The starting design was a 74-residue helical minibinder, and the calculation could not place it reliably anywhere on its target, a HicB family antitoxin of a type II toxin-antitoxin system from Aeromonadales (possibly a single domain of it). All structures and binding effects described here are model predictions, and none was measured in an experiment.

Target sequence: MSFSYRIGKPFWKWFAKRGVTLRLRVGVGYDAEAKCYYVAWSDLPGINTDADTLEELKKNIQECVELLLEDYISDTSNVHASMRVPVLN

Starting binder: MSREERKEALLALAEFARLAGIPDLAFYRRVFREINAGSADPAEVARALREFAAENGTEEQQELLEEIIERHLS

Here is the predicted structure of the unmutated complex.
């Protein structure tokens, strides 16, 4: 039931057009001077956003994904994003 | 700006951010928010990028920025 395919792996756009659930990995950093979380890296180019909270960052990422993938998917519920957040010391 | 214009503006910003390396987050945060709110048009985004590159970028980076602008913001 839960088959999914990672964005950026070979043929991921072909799987996306077939309705396969996509996995998106996003690396998150924290900028202490700006007091914000930001996208440090992503499997999908174009997610260049930041936010004051991780919850808000997730929302911003979803909005970017919807715009960037509109040609490949019809329903953003087929994209599951996971955030890689650095351990806070 | 329209939905398609917002998509192109996000791609331009991403290419510019990759070109410039670790960005001035205050600058990118402002531009990103204007794109998402639809309050800027493509020419305003292009102007902001050119001004930033003129102040902070090399001549080569400014030339590459013009290619980015032509592809996404014109």
């Amino acid at each position: 039931m839960s088959f999914s395919y990672r964005i950026g792996k070979p043929f991921w756009k072909w799987f996306a057009k077939r309705g396969v659930t996509l996995r998106l990995r996003v690396g998150v950093g924290y900028d202490a001077e700006a007091k914000c979380y930001y996208v440090a890296w992503s499997d999908l180019p174009g997610i260049n956003t930041d936010a004051d909270t991780l919850e808000e960052l997730k929302k911003n990422i979803q909005e970017c994904v919807e715009l960037l993938l509109e040609d490949y998917i019809s329903d953003t519920s087929n994209v599951h994003a996971s955030m890689r957040v650095p351990v806070l010391n | 700006m329209s939905r398609e214009e917002r998509k192109e503006a996000l791609l331009a910003l991403a290419e510019f951010a990759r070109l410039a390396g670790i960005p001035d987050l205050a600058f990118y945060r402002r531009v990103f928010r204007e794109i998402n709110a639809g309050s800027a048009d493509p020419a305003e985004v292009a102007r902001a990028l050119r001004e930033f590159a003129a102040e902070n970028g090399t001549e080569e980076q400014q030339e590459l920025l013009e290619e980015i602008i032509e592809r996404h913001l014109s």

Each mutant was made from, and compared with, the best design up to that point, called the baseline. Mutations always refer to the binder.

## Mutant 1: position 32

F32E was disfavored by the calculation. It replaced an aromatic ring in helix 2 with an acid. Neither version had a dependable binding pose, so no contact could account for the drop.

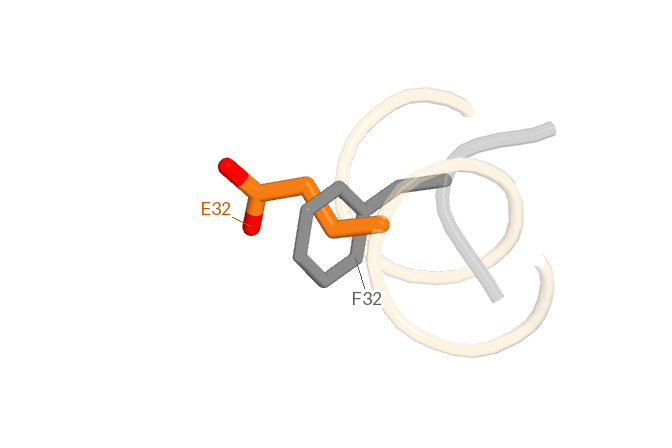
F32E, with the old binder overlaid on the new pose and no target residue near enough to draw; close-ups show old side chains in gray, new ones in orange and target residues in blue. Throughout, dashed lines are the polar contacts of just the one model drawn; the discussion ignores those that don't recur across predictions.

## Mutant 2: positions 14, 30 and 32

A14D + R30K + F32R ranked about level with the baseline. Helix 1 gained an acid, while helix 2 swapped one base for another and gained an arginine. The binder's placement remained uncertain, and the starting design stayed as the baseline.

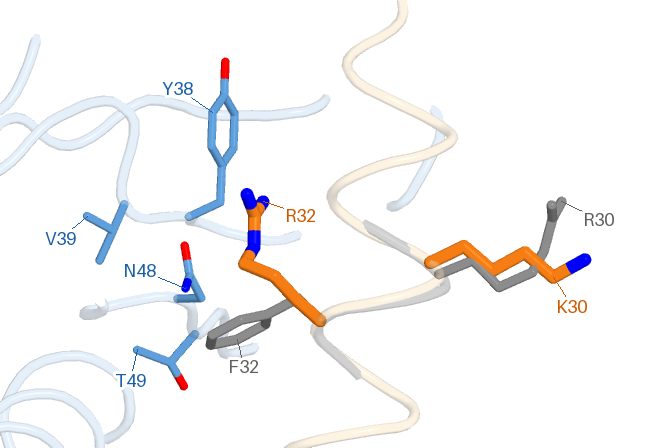
F32R and R30K near target Y38, V39, N48 and T49, with the old binder overlaid on the new pose.

## Mutant 3: position 25

L25I ranked lower. Isoleucine branches next to the backbone and generally suits a helix less well than leucine. That may have mattered in helix 2, but there was no trustworthy interface to inspect.

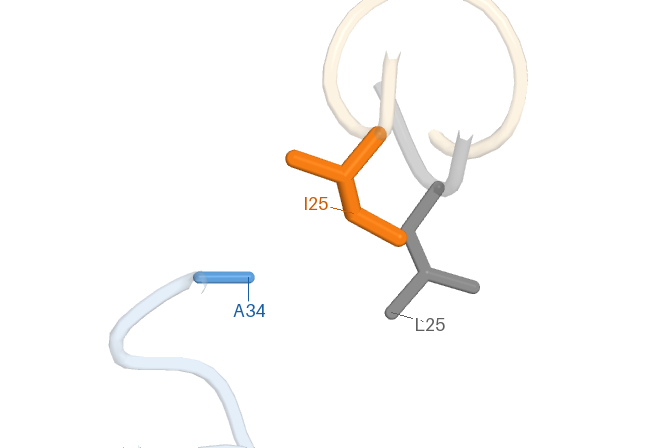
L25I near target A34, with the old binder overlaid on the new pose.

## Mutant 4: positions 6, 22 and 32

Predicted affinity was lower for R6Q + I22G + F32R. These mutations removed a charge from helix 1, stripped a side chain from the following loop and added a charge to helix 2. With the pose still unresolved, none could be singled out.

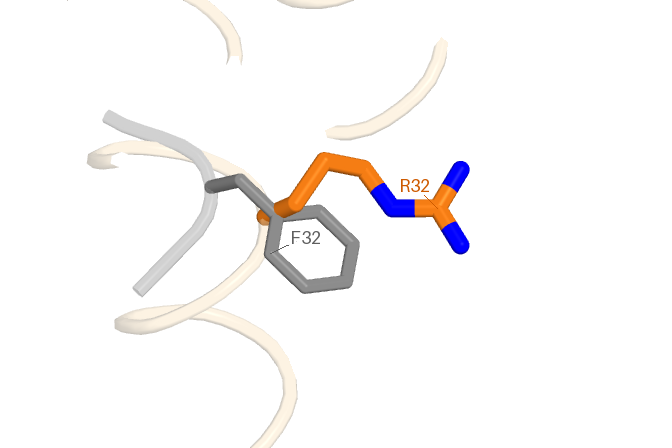
F32R, with the old binder overlaid on the new pose and no target residue within drawing range.

## Mutant 5: positions 7, 28 and 36

K7R + Y28V + N36L was predicted to be tolerated, with no real gain. Helix 1 kept its positive charge, and two helix 2 positions became aliphatic. The binder still found no definite site, and the mutations were not kept.

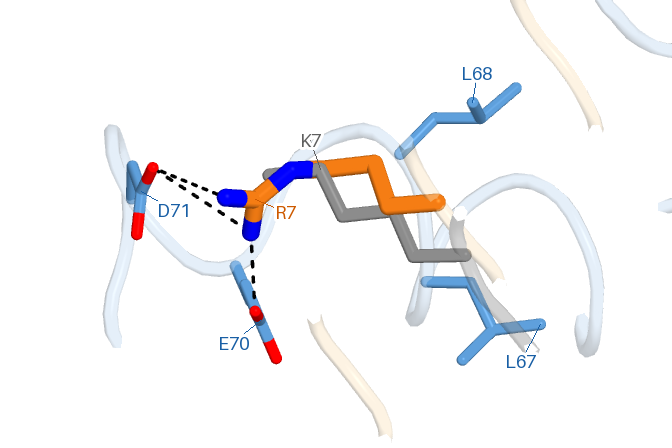
K7R beside target L67, L68, E70 and D71.

## Mutant 6: positions 14, 28 and 32

A14F + Y28M + F32I was favored by the calculation and became the baseline. Contacts could now be read: F14 in helix 1 lay against target loop residues P45 and G46, and I32 in helix 2 rested on target N48. M28 made no consistent contact.

Proline and glycine offer a surface that a ring can cover, and the smaller isoleucine may have let helix 2 approach. Because the mutations came together, however, none could take the credit.

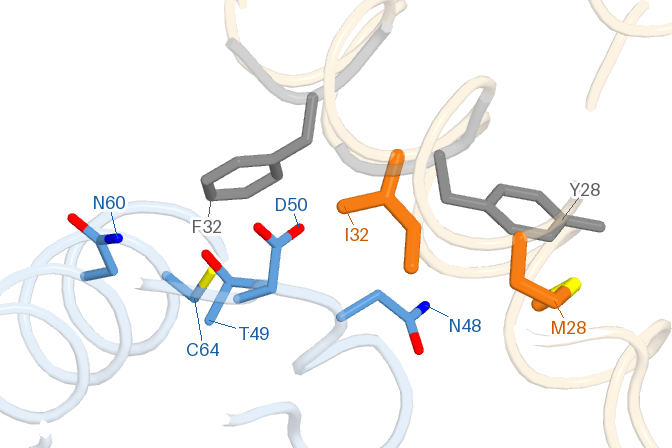
F32I and Y28M with target N48, T49, D50, N60 and C64.

## Mutant 7: position 14

F14D was expected to enhance affinity and was carried forward. Aspartate sat against the same target residues, P45 and G46, so the ring was evidently dispensable. A short polar side chain might suit a partly exposed loop, but the contacts did not explain the gain. D14 had brought no improvement in mutant 2, which suggested that its value depended on the rest of the binder.

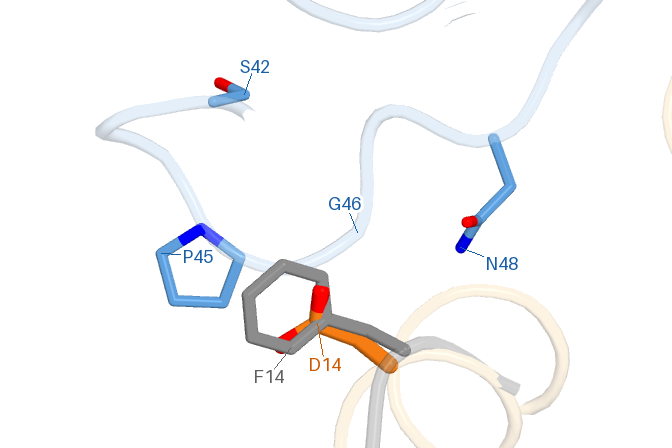
F14D beside target S42, P45, G46 and N48.

## Mutant 8: position 53

A53L ranked higher and joined the baseline. Neither residue at this helix 3 position held a contact with the target. Elsewhere, binder E4 no longer sat close to target D71, removing an unfavorable pairing of negative charges. Leucine may have adjusted the binder's own packing and so its seating, although that link was only an inference.

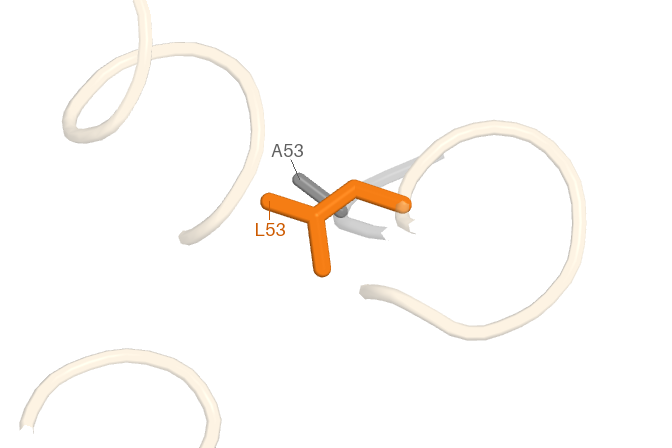
A53L, with no target residue close enough to be shown.

## Mutant 9: position 6

R6Q was predicted to be severely damaging. R6 in helix 1 had packed against target L67, and with glutamine the whole binder lost its defined pose. Arginine has a long aliphatic stem that can lie along a leucine, and its charge complements an acidic target surface. Glutamine is shorter and neutral, so either difference could have mattered.

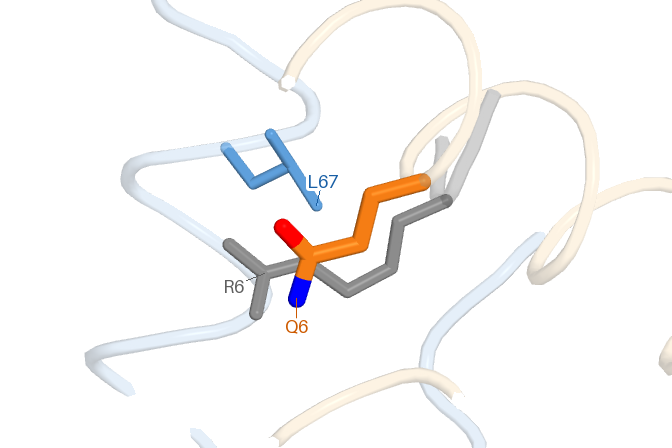
R6Q next to target L67.

## Mutant 10: positions 6, 25 and 33

R6K + L25M + R33A ranked far lower. K6 only grazed target L67, hinting that positive charge alone did not replace arginine. A33 gave up the packing and salt bridge that R33 had made with target D50. M25 kept leucine's contacts with target D31 and Y38 and also reached A34 and C36.

The interface shifted as well. Binder R29 left target D31 for salt bridges with D50 and D52, binder N36 lost its hydrogen bond to the backbone of target N48, and binder L13 came to rest on N48. The new contacts apparently did not make up for the losses.

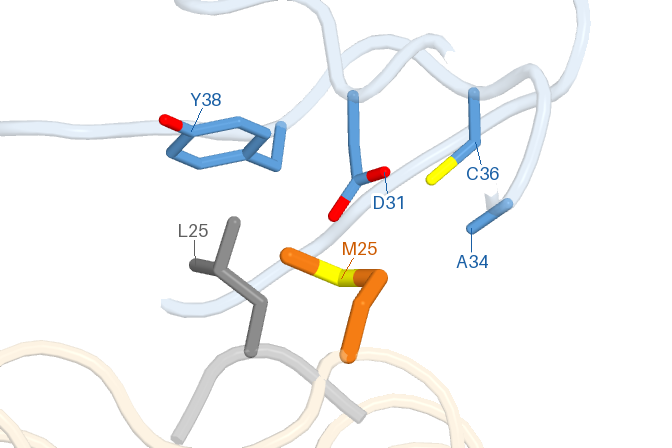
L25M among target D31, A34, C36 and Y38.

## Mutant 11: position 22

I22G was strongly disfavored by the calculation. I22, in the loop between helices 1 and 2, had no lasting contact with the target, yet the mutant could no longer be placed reliably. Glycine removes hydrophobic bulk and frees the backbone, so it may have loosened the arrangement of the two binding helices.

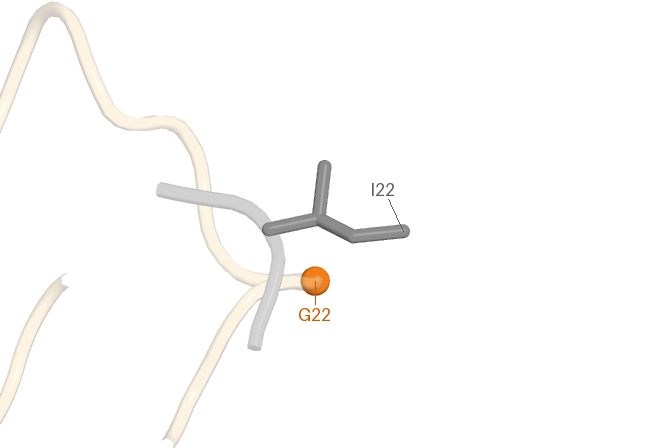
I22G, with the mutant overlaid on the earlier pose and no target residue nearby to draw.

## Mutant 12: position 25

Predicted affinity was much lower for L25I, now tested in a binder with a defined site. L25 had packed on target strand residues D31 and Y38, whereas isoleucine retained only Y38. The two side chains are equal in size and similarly hydrophobic, so shape or helix preference was the likely cause.

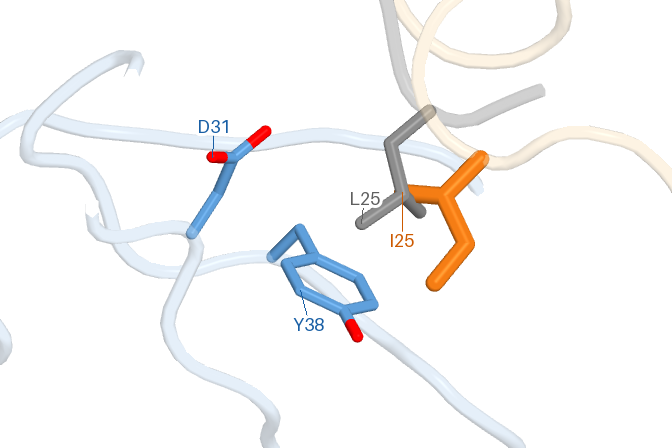
L25I with target D31 and Y38.

## Mutant 13: positions 30, 32 and 39

R30K + I32R + S39T was predicted to be advantageous and became the baseline. Where I32 had touched only target N48, R32 lay along N48, T49 and D50 and formed a salt bridge with D50. Neither position 30 nor loop position 39 engaged the target before or after. Binder L13 gained packing on N48, and binder R29 moved its packing from target D50 to A34.

Arginine's reach and charge suited this polar, acidic loop, making it the most plausible contributor, though it was not tested alone. It had not helped in mutants 2 and 4, which lacked a settled pose.

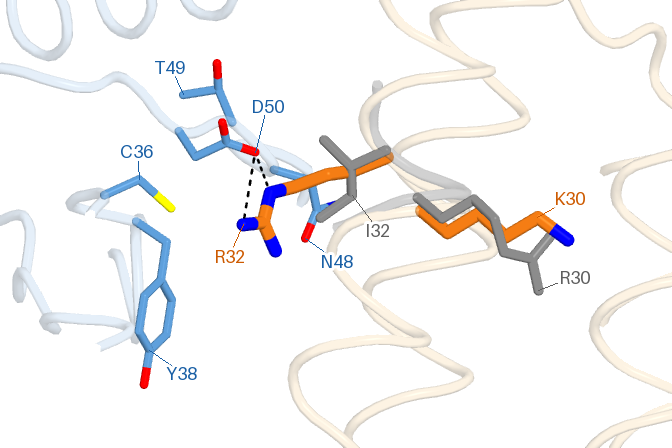
I32R and R30K with target C36, Y38, N48, T49 and D50.

## Mutant 14: positions 14, 25 and 33

D14S + L25V + R33K was expected to reduce affinity sharply. S14 merely brushed target P45, G46 and N48, and K33 did not maintain arginine's salt bridge with D50. V25 still touched target D31 and Y38, so keeping those contacts was not sufficient.

As in mutant 10, binder R29 abandoned target D31 for D50 and D52, and here it also left A34. Binder L11 lost target L68. Both mutants lacked R33, so R29 may have been drawn toward the vacated acid, although both also altered position 25.

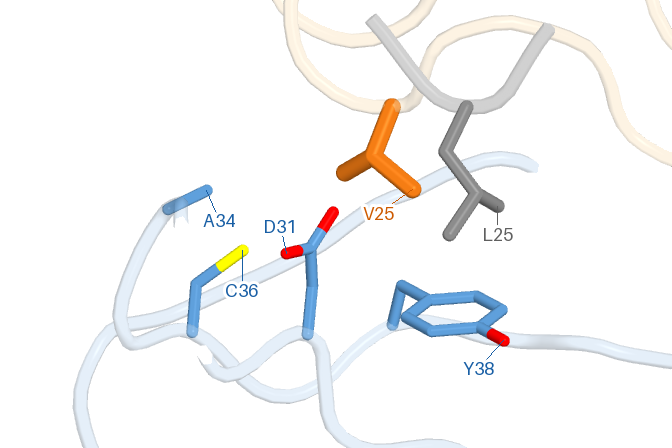
L25V near target D31, A34, C36 and Y38.

## Mutant 15: positions 7, 10 and 11

K7M + L10H + L11I ranked far below the baseline, with no reliable pose remaining. All three positions lay on the binding face of helix 1. K7 had packed on target L67 and L68 and formed salt bridges with E70 and D71, which neutral methionine cannot do. L10 had covered target G46 while its backbone hydrogen-bonded to N48, and L11 had spanned P45 and L68. The lost charge, the polar histidine and the altered branching could each have contributed.

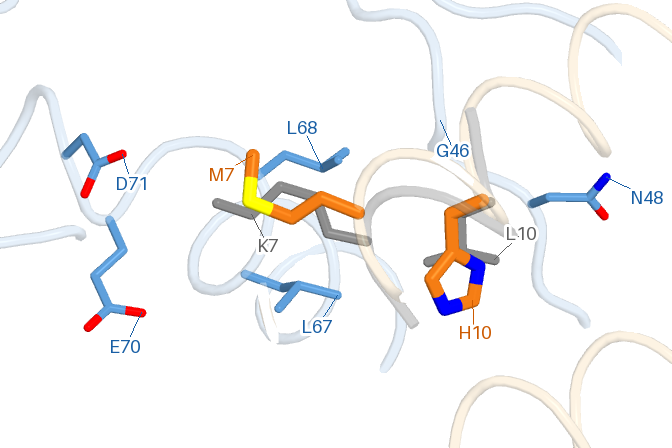
K7M and L10H with target G46, N48, L67, L68, E70 and D71.

## Mutant 16: positions 6, 14 and 29

R6Q + D14S + R29Y was predicted to be highly damaging and also left the binder without a clear placement. The baseline had R6 on target L67, D14 on P45 and G46, and R29 packed on A34 and salt-bridged to D31. Tyrosine cannot supply that ionic pairing, but R6Q alone had been enough to unseat an earlier baseline, so the cost of R29Y remained unknown.

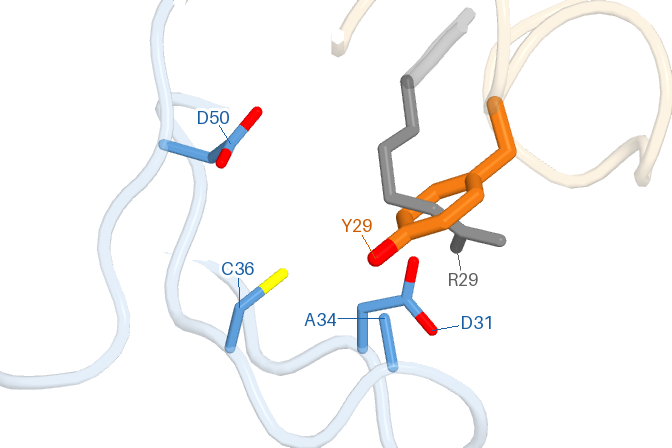
R29Y near target D31, A34, C36 and D50, with the mutant overlaid on the earlier pose.

## The resulting design and its target

The best design was mutant 13, which differed from the start by A14D + Y28M + R30K + F32R + S39T + A53L. It ranked far higher than the starting design and had a confidently predicted interface.

Final binder: MSREERKEALLALDEFARLAGIPDLAFMRKVRREINAGTADPAEVARALREFLAENGTEEQQELLEEIIERHLS

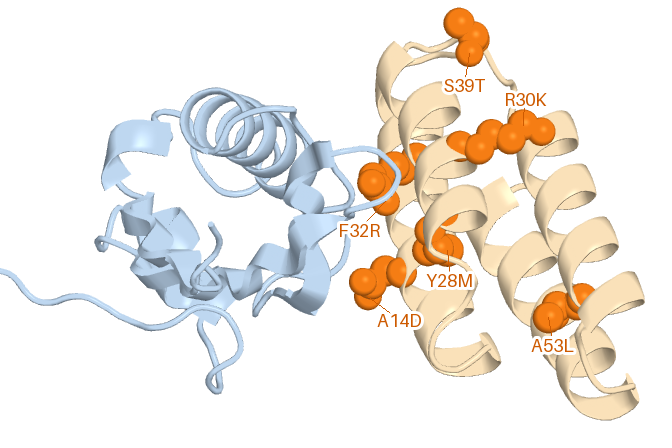
The final complex, with the target in pale blue, the binder in pale orange and side chains that differ from the start as orange spheres.

The predictions favored long basic side chains around a hydrophobic patch. On helix 1, binder R3, R6 and K7 laid their stems on target L67, with R3 pairing with E70 and K7 with E70 and D71. Binder L10, L11, L13 and the short acid D14 covered the surface formed by target P45, G46, N48 and L68. Binder E4 remained near target E70, a possible repulsion that was never tested directly.

On helix 2, the calculation favored leucine at 25 against target D31 and Y38, arginine at 29 for D31, and arginines at 32 and 33 for D50. Binder N36 supplied a hydrogen bond to the backbone of target N48. Away from the interface, leucine was preferred at 53.

The clearest things to avoid, each predicted to be costly on its own, were glutamine at 6, glycine at 22 and isoleucine at 25. Results from combined mutations also argued, less directly, against lysine in place of R6 or R33, serine at 14, and removing the positive charges that faced the target's acids.